The target is an acyl-CoA-binding protein from Bacteroidota.

Target sequence: MELQELFEQAVAGTKTLTEKPDNETLLKLYSLYKQATEGDNAESGPSNPFDFVAKFKHEAWDKLKGTSREEAMEKYIALVNVLKGQ

Starting antibody Fv, with heavy (HC) and light (LC) chains each numbered sequentially: VH: QVQLVQSGAEVKKPGASVKVSCKAFGYIFLFHEIHWVRQAPGQGLEWVGWISIILDLTRYAQKFQGRVTMTRDTSISTAYMELSRLRSDDTAVYYCARGNDRTKGPLDSWGQGTMVTVSS VL: DIQMTQSPSSVSASVGDRVTIACQASQYISNYLNWYQQRPGKAPQLLIYAASNLQSGVPSRFSGSGSGTDFTLTINSLQPEDFATYYCQQNYYDPWTFGGGTKLEIK

Structure prediction before any mutation:
């Protein structure tokens, strides 16, 4: 099965998680998804200091700068497998 | 593709509470915020607040602080807004709307609205 | 709170006309300004985000401009389906606030 197909299955698996992961894990899922689908973060960070959700999402994605889309897909798949009790 | 489907219209007495649901389809619910916006008959749009689905954190407009609670159930991709101690000027259509998953996310998809009528 | 002031509150125009709607913020909001269209009896729909970016599926006759405190929505070659109320909204600082709306009537 090709990496792209495995990634798409893992994305579908994220929608079906039965227990909420902790916030750190959710931000890792988000950031790996963005890196895999869009590559490096090219957006400016939020200017509103009180928008800490936007700040955390931006920082989590920004930390993955330089990670290939393929590596991000692999890490995403691995994380979903752990969360589903693999 | 992206769709937000809200619960049906409600008629309430002053002093009661109402809980409106918003079920999300066609995207990863965890990765987007949900905002609530209301519109009194013949009036403009008023932001009530939002919930970060990923972090389970809320912010409310000051005028609703203490009367509104926003929650979500990620297992069924559903957000909720509960407004308590209702008064006649809470009569409005209540919309849920999805924030974009970008750092400056606009409200890029809206539910159909839920009419809440408060009458004595 | 950031006050959003729209003008005019209503406008009448003919099919084919060019219409402009102004929105002014009470303080600096960079380009954190969005425009929504609301047809009678319907939910609002996003037209423009970040002051000038056209949302996918929105006709190219719509455009937005401005930054800082002064913003403009422009509709070129007005069509009958453009009869609606238009709202600006800032997402720079909470609470997020909307303009009072501009009702566009087509003759």
């Amino acid at each position: 099965m090709e990496l792209q197909e495995l990634f798409e299955q893992a994305v579908a698996g994220t929608k079906t998680l039965t227990e909420k992961p902790d916030n750190e894990t959710l931000l890792k899922l988000y950031s790996l998804y963005k890196q895999a689908t869009e590559g490096d973060n090219a957006e400016s960070g939020p200017s509103n200091p009180f928008d800490f959700v936007a700040k955390f999402k931006h920082e989590a994605w920004d930390k993955l700068k330089g990670t290939s889309r393929e590596e991000a897909m692999e890490k995403y798949i691995a994380l979903v497998n752990v969360l589903k009790g693999q | 593709q992206v769709q937000l489907v809200q619960s049906g219209a409600e008629v309430k007495k002053p002093g009661a509470s109402v809980k409106v649901s918003c079920k999300a389809f066609g995207y990863i619910f965890l990765f987007h915020e949900i905002h609530w916006v209301r519109q009194a008959p013949g009036q403009g749009l008023e932001w009530v607040g939002w919930i970060s689905i990923i972090l389970d954190l809320t912010r409310y407009a000051q005028k609703f602080q203490g009367r509104v609670t926003m929650t979500r159930d990620t297992s069924i991709s559903t957000a909720y807004m509960e407004l308590s101690r209702l008064r006649s000027d809470d009569t409005a259509v209540y919309y849920c709307a999805r924030g974009n998953d970008r750092t400056k996310g606009p409200l890029d998809s809206w539910g159909q609205g839920t009419m809440v009528t408060v009458s004595s | 709170d950031i006050q959003m002031t729209q003008s005019p509150s209503s406008v009448s125009a003919s099919v084919g006309d060019r219409v402009t709607i102004a929105c002014q913020a009470s303080q600096y909001i960079s380009n954190y300004l969005n425009w929504y269209q609301q047809r009678p009896g319907k939910a609002p729909q996003l037209l423009i985000y970040a002051a000038s970016n056209l949302q996918s599926g929105v006709p190219s006759r719509f455009s937005g401009s401005g930054s800082g405190t002064d913003f403009t929505l422009t509709i070129n070659s007005l069509q009958p389906e453009d009869f609606a109320t238009y709202y600006c909204q800032q997402n720079y600082y909470d609470p997020w606030t909307f303009g009072g709306g501009t009702k566009l009537e087509i003759k």

All structures and binding outcomes here are computational predictions, and none has been measured.

HC I54 rests against target L26 and L27, and LC Y93 against target N48 and F50. What would you expect from HC I54->V/LC Y93->Q? Expect weaker binding. The variant cannot be placed reliably, but both mutations remove nonpolar surface, which may loosen the packing.

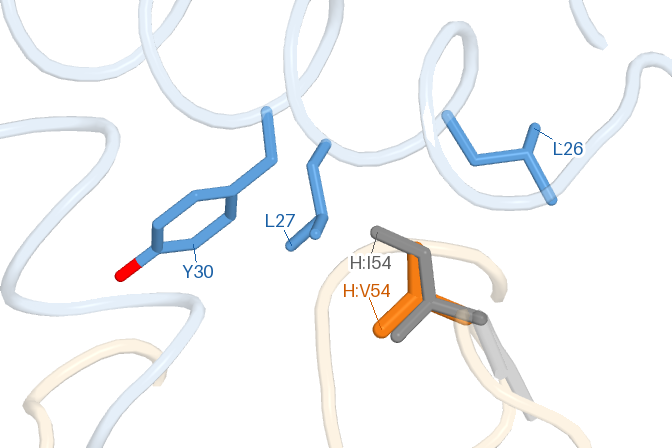
HC I54->V near target L26, L27 and Y30, with the old side chain gray, the new one orange and target residues blue. In every panel, a dashed line is a polar contact in that particular model; a bond that most other predictions lack is treated as absent in the text.

HC T103 touches target P46 and H58. Is the binder improved by HC I54->D/T103->R, which also alters the contact with the two target leucines? It appears not; predicted binding worsens. No dependable structure emerges, though a charge beside leucines is plausibly costly.

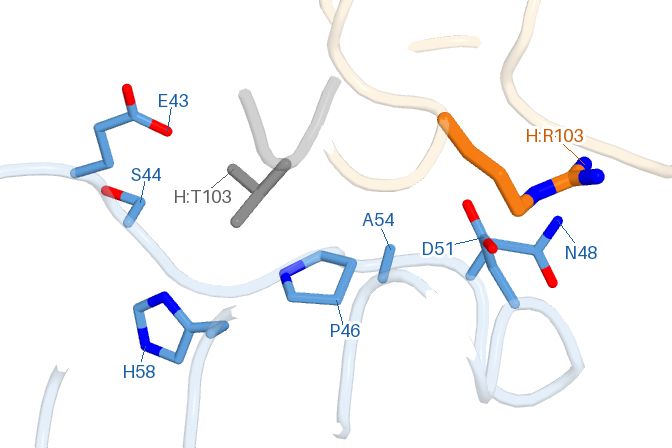
HC T103->R, overlaid on the baseline pose near target E43, P46 and H58.

HC S52 sits against target V53, which HC L57 only grazes. Does HC S52->D/L57->I sacrifice binding strength? Yes, predicted strength drops. The new geometry is uncertain, but aspartate may be reluctant to shed its water beside a valine.

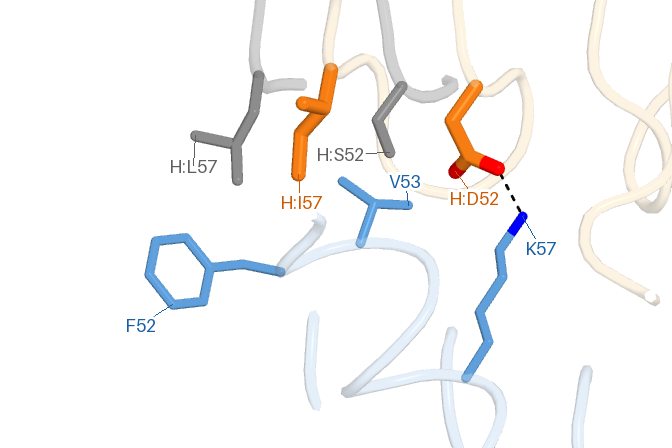
HC S52->D/L57->I with target F52, V53 and K57.

HC E33 forms a salt bridge with target K57, while LC Y32 brushes target P46 and S47. True or false: HC E33->M/LC Y32->V makes a weaker binder. True, it is predicted to be weaker. Its contacts are unresolved, although neutral methionine cannot keep the salt bridge.

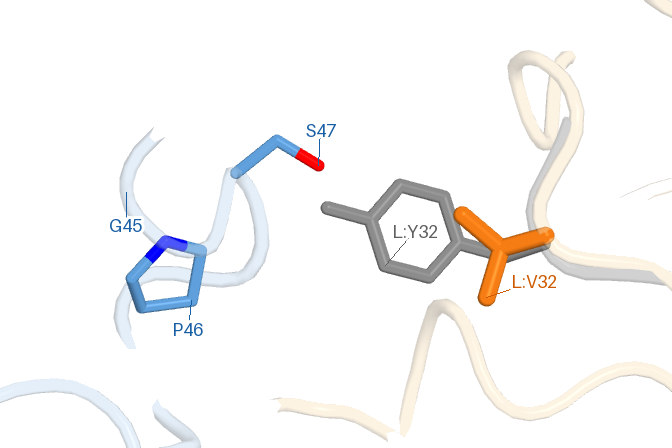
LC Y32->V, overlaid on the baseline pose near target G45, P46 and S47.

What does HC I54->Y/T103->N do to affinity, replacing one residue facing target L26 and L27 and another facing target P46 and H58? It lowers predicted affinity. Tyrosine may be too bulky here, though there is no trustworthy pose to check.

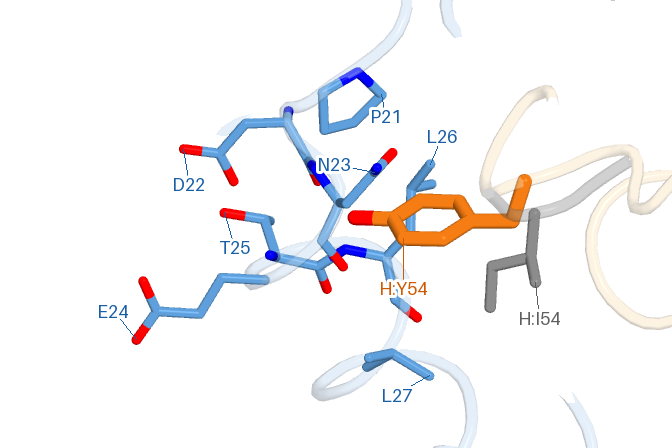
HC I54->Y, overlaid on the baseline pose near target N23, L26 and L27.

With HC I54 still on the target leucines and LC Y93 on target N48 and F50, what would you expect from HC I54->L/LC Y93->L? Expect much stronger binding. This variant becomes the baseline, the design that subsequent mutations build on.

HC L54 lies against target L26 and Y30, LC L93 keeps target F50, and LC Y92 now reaches that ring too, although HC L30 and S52 lose their packing. Leucine branches farther from the backbone than isoleucine and may fit the target helix better, but either mutation could contribute.

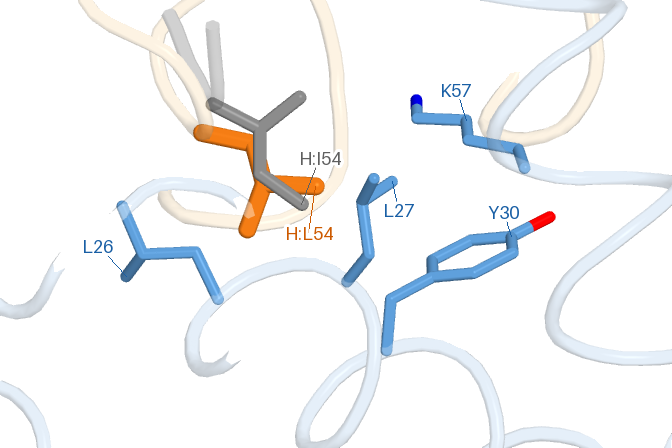
HC I54->L with target L26, L27, Y30 and K57.

HC F31 nestles among target L29, Y30 and Y33, with a backbone hydrogen bond to target K57; LC D94 has no lasting contact. Is the binder improved by HC F31->Y/LC D94->P? It appears so: predicted binding strengthens, and both mutations join the baseline.

HC Y31 keeps those contacts and adds packing and a hydrogen bond with target Y76. The hydroxyl seems to find a polar partner at the edge of a nonpolar patch. Proline might also help by stiffening its loop.

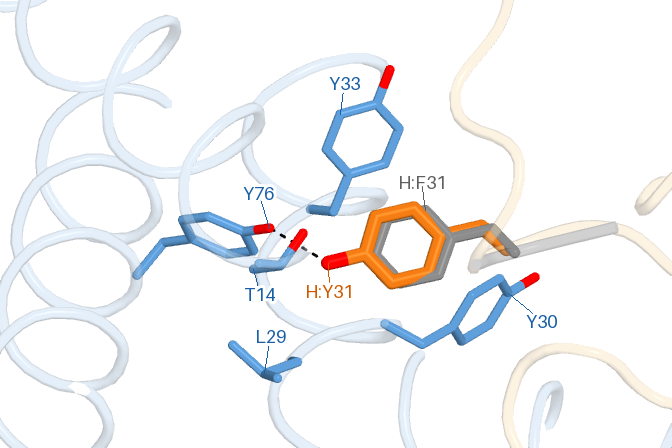
HC F31->Y with target L29, Y30, Y33 and Y76.

HC L54 covers target L26 and Y30, and HC D101 pairs with target K34. Does HC L54->Q/D101->Y sacrifice binding strength? Yes, the predicted loss is large, and no convincing pose remains. Making a greasy contact polar while removing a salt bridge probably explains it.

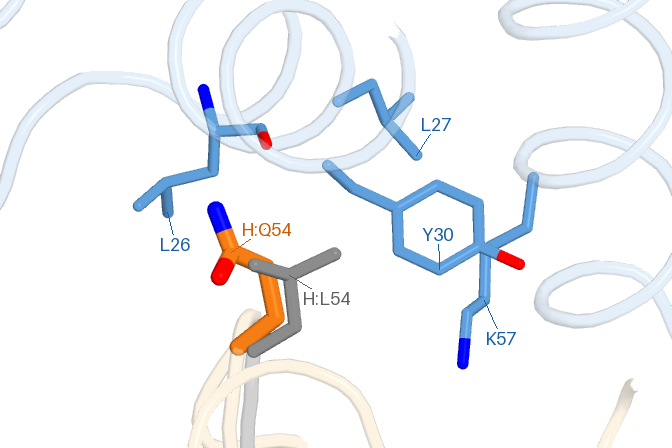
HC L54->Q, overlaid on the baseline pose near target L26, L27 and Y30.

HC L30 skims target T14, while HC R102 forms salt bridges with target E38 and E43. True or false: HC L30->F/R102->D weakens the binder. True, modelled binding is weaker. HC F30 gains packing against target T14 and L26, but HC D102 puts a negative charge near target E43. The charge reversal likely outweighs the added packing.

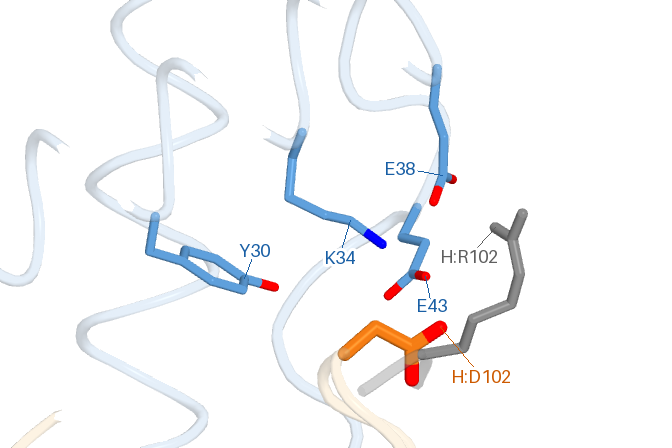
HC R102->D with target K34, E38 and E43.

HC S52 meets target V53, and HC L55 spans target N23, L26 and V53. What does HC S52->T/L55->Y do to affinity? It lowers predicted affinity sharply. The binding arrangement is unclear, but two larger side chains may crowd the space around target V53.

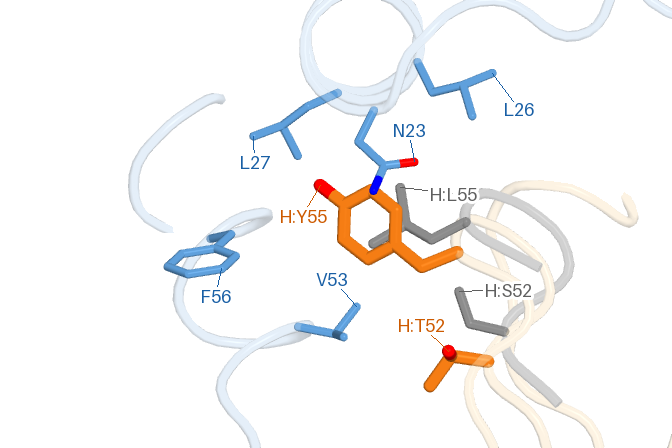
HC S52->T/L55->Y with target N23, L26 and V53.

LC S30 lightly touches target S47, while LC Y32 now hydrogen bonds to target S47 and the backbone of N48. What would you expect from LC S30->Y/Y32->K? Expect much weaker binding. Neither new residue holds a steady contact, suggesting a looser grip on this target loop.

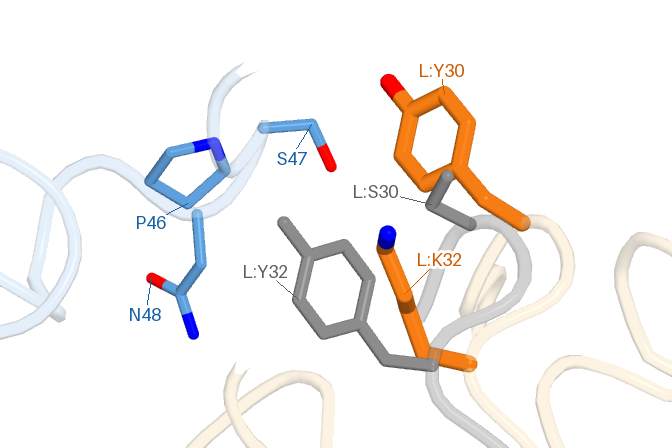
LC S30->Y/Y32->K with target P46, S47 and N48.

HC L54 contacts target L26 and Y30, and LC L93 contacts target F50. Is the binder improved by restoring the starting residues with HC L54->I/LC L93->Y? It appears not; computed binding worsens. Both positions keep their partners, but HC L55 loses target L26 and HC S75 loses a backbone hydrogen bond to target K15. A subtle change in fit may spread to other residues.

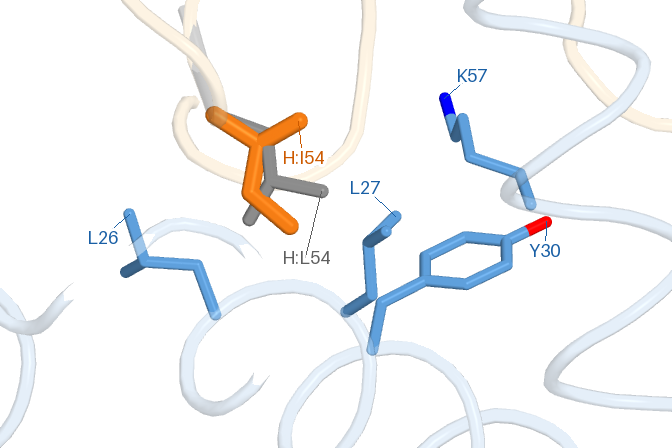
HC L54->I with target L26, L27 and Y30.

HC L55 lies across target N23, L26 and V53, whereas HC K104 has no regular partner. Does HC L55->E/K104->Y sacrifice binding strength? Yes, predicted strength falls.

HC E55 hydrogen bonds to target N23 but gives up the nonpolar contacts, and HC Y104 remains unengaged. Other residues pick up target L26, yet HC L54 loses its packing and HC Y31 no longer presses on target Y76. The new hydrogen bonds apparently cannot pay for this rearrangement.

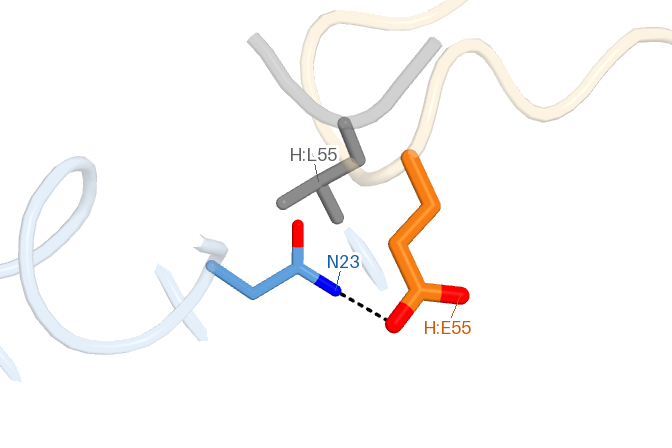
HC L55->E beside target N23, with the baseline overlaid on the variant's pose.

HC I28 leans on target V11 and Y33, and LC L93 on target F50. True or false: HC I28->V/LC L93->Y makes a weaker binder. False, it is predicted to bind more strongly and becomes the baseline.

Both positions keep the same partners, so their contacts do not explain the gain. Elsewhere, HC L55 adds a backbone hydrogen bond to target K20, while HC T103 loses a hydrogen bond to target E43. Since LC Y93 is acceptable here, the earlier loss with HC L54->I/LC L93->Y may owe more to isoleucine.

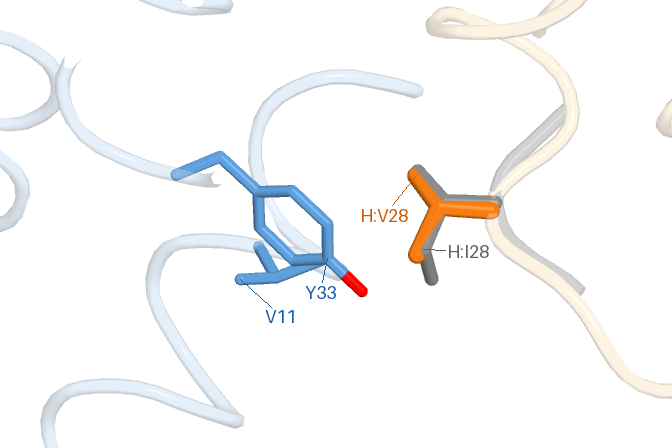
HC I28->V with target V11 and Y33.

HC E33 pairs with target K57, and LC Y32 rests on target N48 and hydrogen bonds to its backbone. What does HC E33->W/LC Y32->K do to affinity? Predicted affinity falls steeply. The complex cannot be modelled with confidence, but losing both a salt bridge and the tyrosine's loop contact is a likely cause.

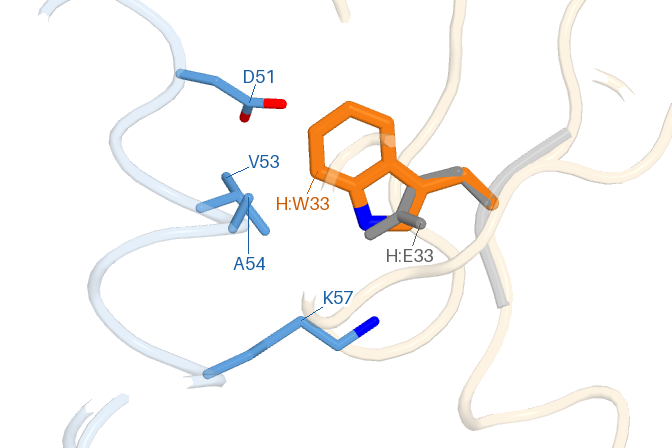
HC E33->W, overlaid on the baseline pose near target D51, V53 and K57.

HC Y31 sits among target L29, Y30, Y33 and Y76, while LC Y32 holds target N48. What would you expect from HC Y31->K/LC Y32->L? Expect far weaker binding. No reliable pose is available, but lysine probably suits the aromatic patch poorly, and leucine has no hydroxyl to offer the loop.

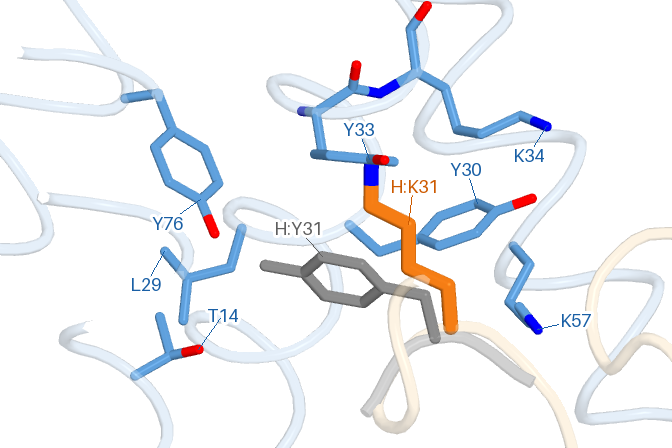
HC Y31->K, overlaid on the baseline pose near target L29, Y30, Y33 and Y76.

HC V28 touches target V11 and Y33, and LC Y32 still engages target N48. Is the binder improved by HC V28->I/LC Y32->P? It appears not; predicted binding worsens. HC I28 keeps the same partners, but LC P32 makes no stable contact and LC Y92 loses target F50, so the damage probably lies on the light chain side.

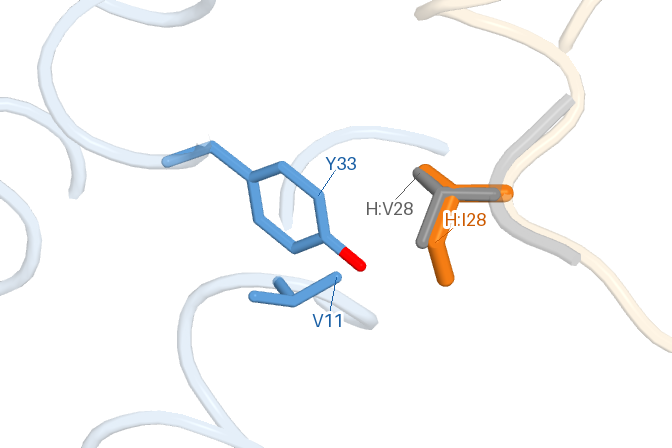
HC V28->I with target V11 and Y33.

The best design overall carries HC I28->V/F31->Y/I54->L and LC D94->P, with LC Y93 back as it began. It has a confidently modelled interface and is predicted to bind far better than the start.

Its sequence: VH: QVQLVQSGAEVKKPGASVKVSCKAFGYVFLYHEIHWVRQAPGQGLEWVGWISILLDLTRYAQKFQGRVTMTRDTSISTAYMELSRLRSDDTAVYYCARGNDRTKGPLDSWGQGTMVTVSS VL: DIQMTQSPSSVSASVGDRVTIACQASQYISNYLNWYQQRPGKAPQLLIYAASNLQSGVPSRFSGSGSGTDFTLTINSLQPEDFATYYCQQNYYPPWTFGGGTKLEIK

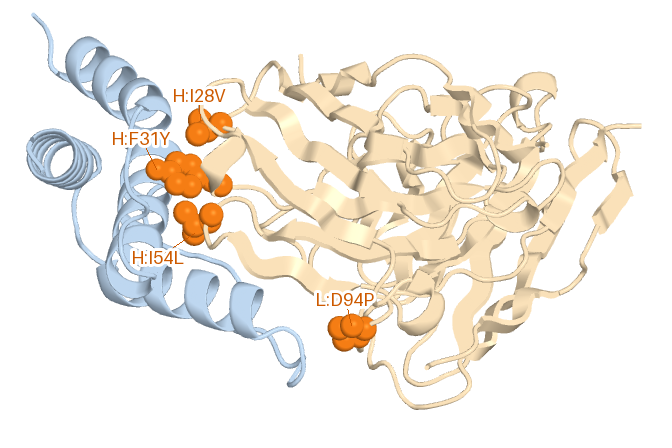
The final complex, with the target pale blue, the binder pale orange and side chains that differ from the start as orange spheres.

So what does this target want? Mutations came in pairs, so individual preferences are inferences. Against the target's helices, the predictions favor closely fitted, mostly nonpolar side chains: HC V28 on target V11 and Y33, HC L54 on target L26 and Y30, and HC L55 between target L26 and V53. HC Y31 supplies a ring for the aromatic patch and a hydroxyl for target Y76.

Around that core, they favor complementary charges, with HC E33 facing target K57, HC D101 facing target K34 and HC R102 facing target E38. The target loop bearing N48 and F50 suits the tyrosines LC Y32, Y92 and Y93, although leucine also serves at LC 93. The predictions argue against polar or bulky replacements at HC 54 and 55, larger residues at HC 52, a charge at HC 31, breaking the salt bridges, and giving up LC Y32.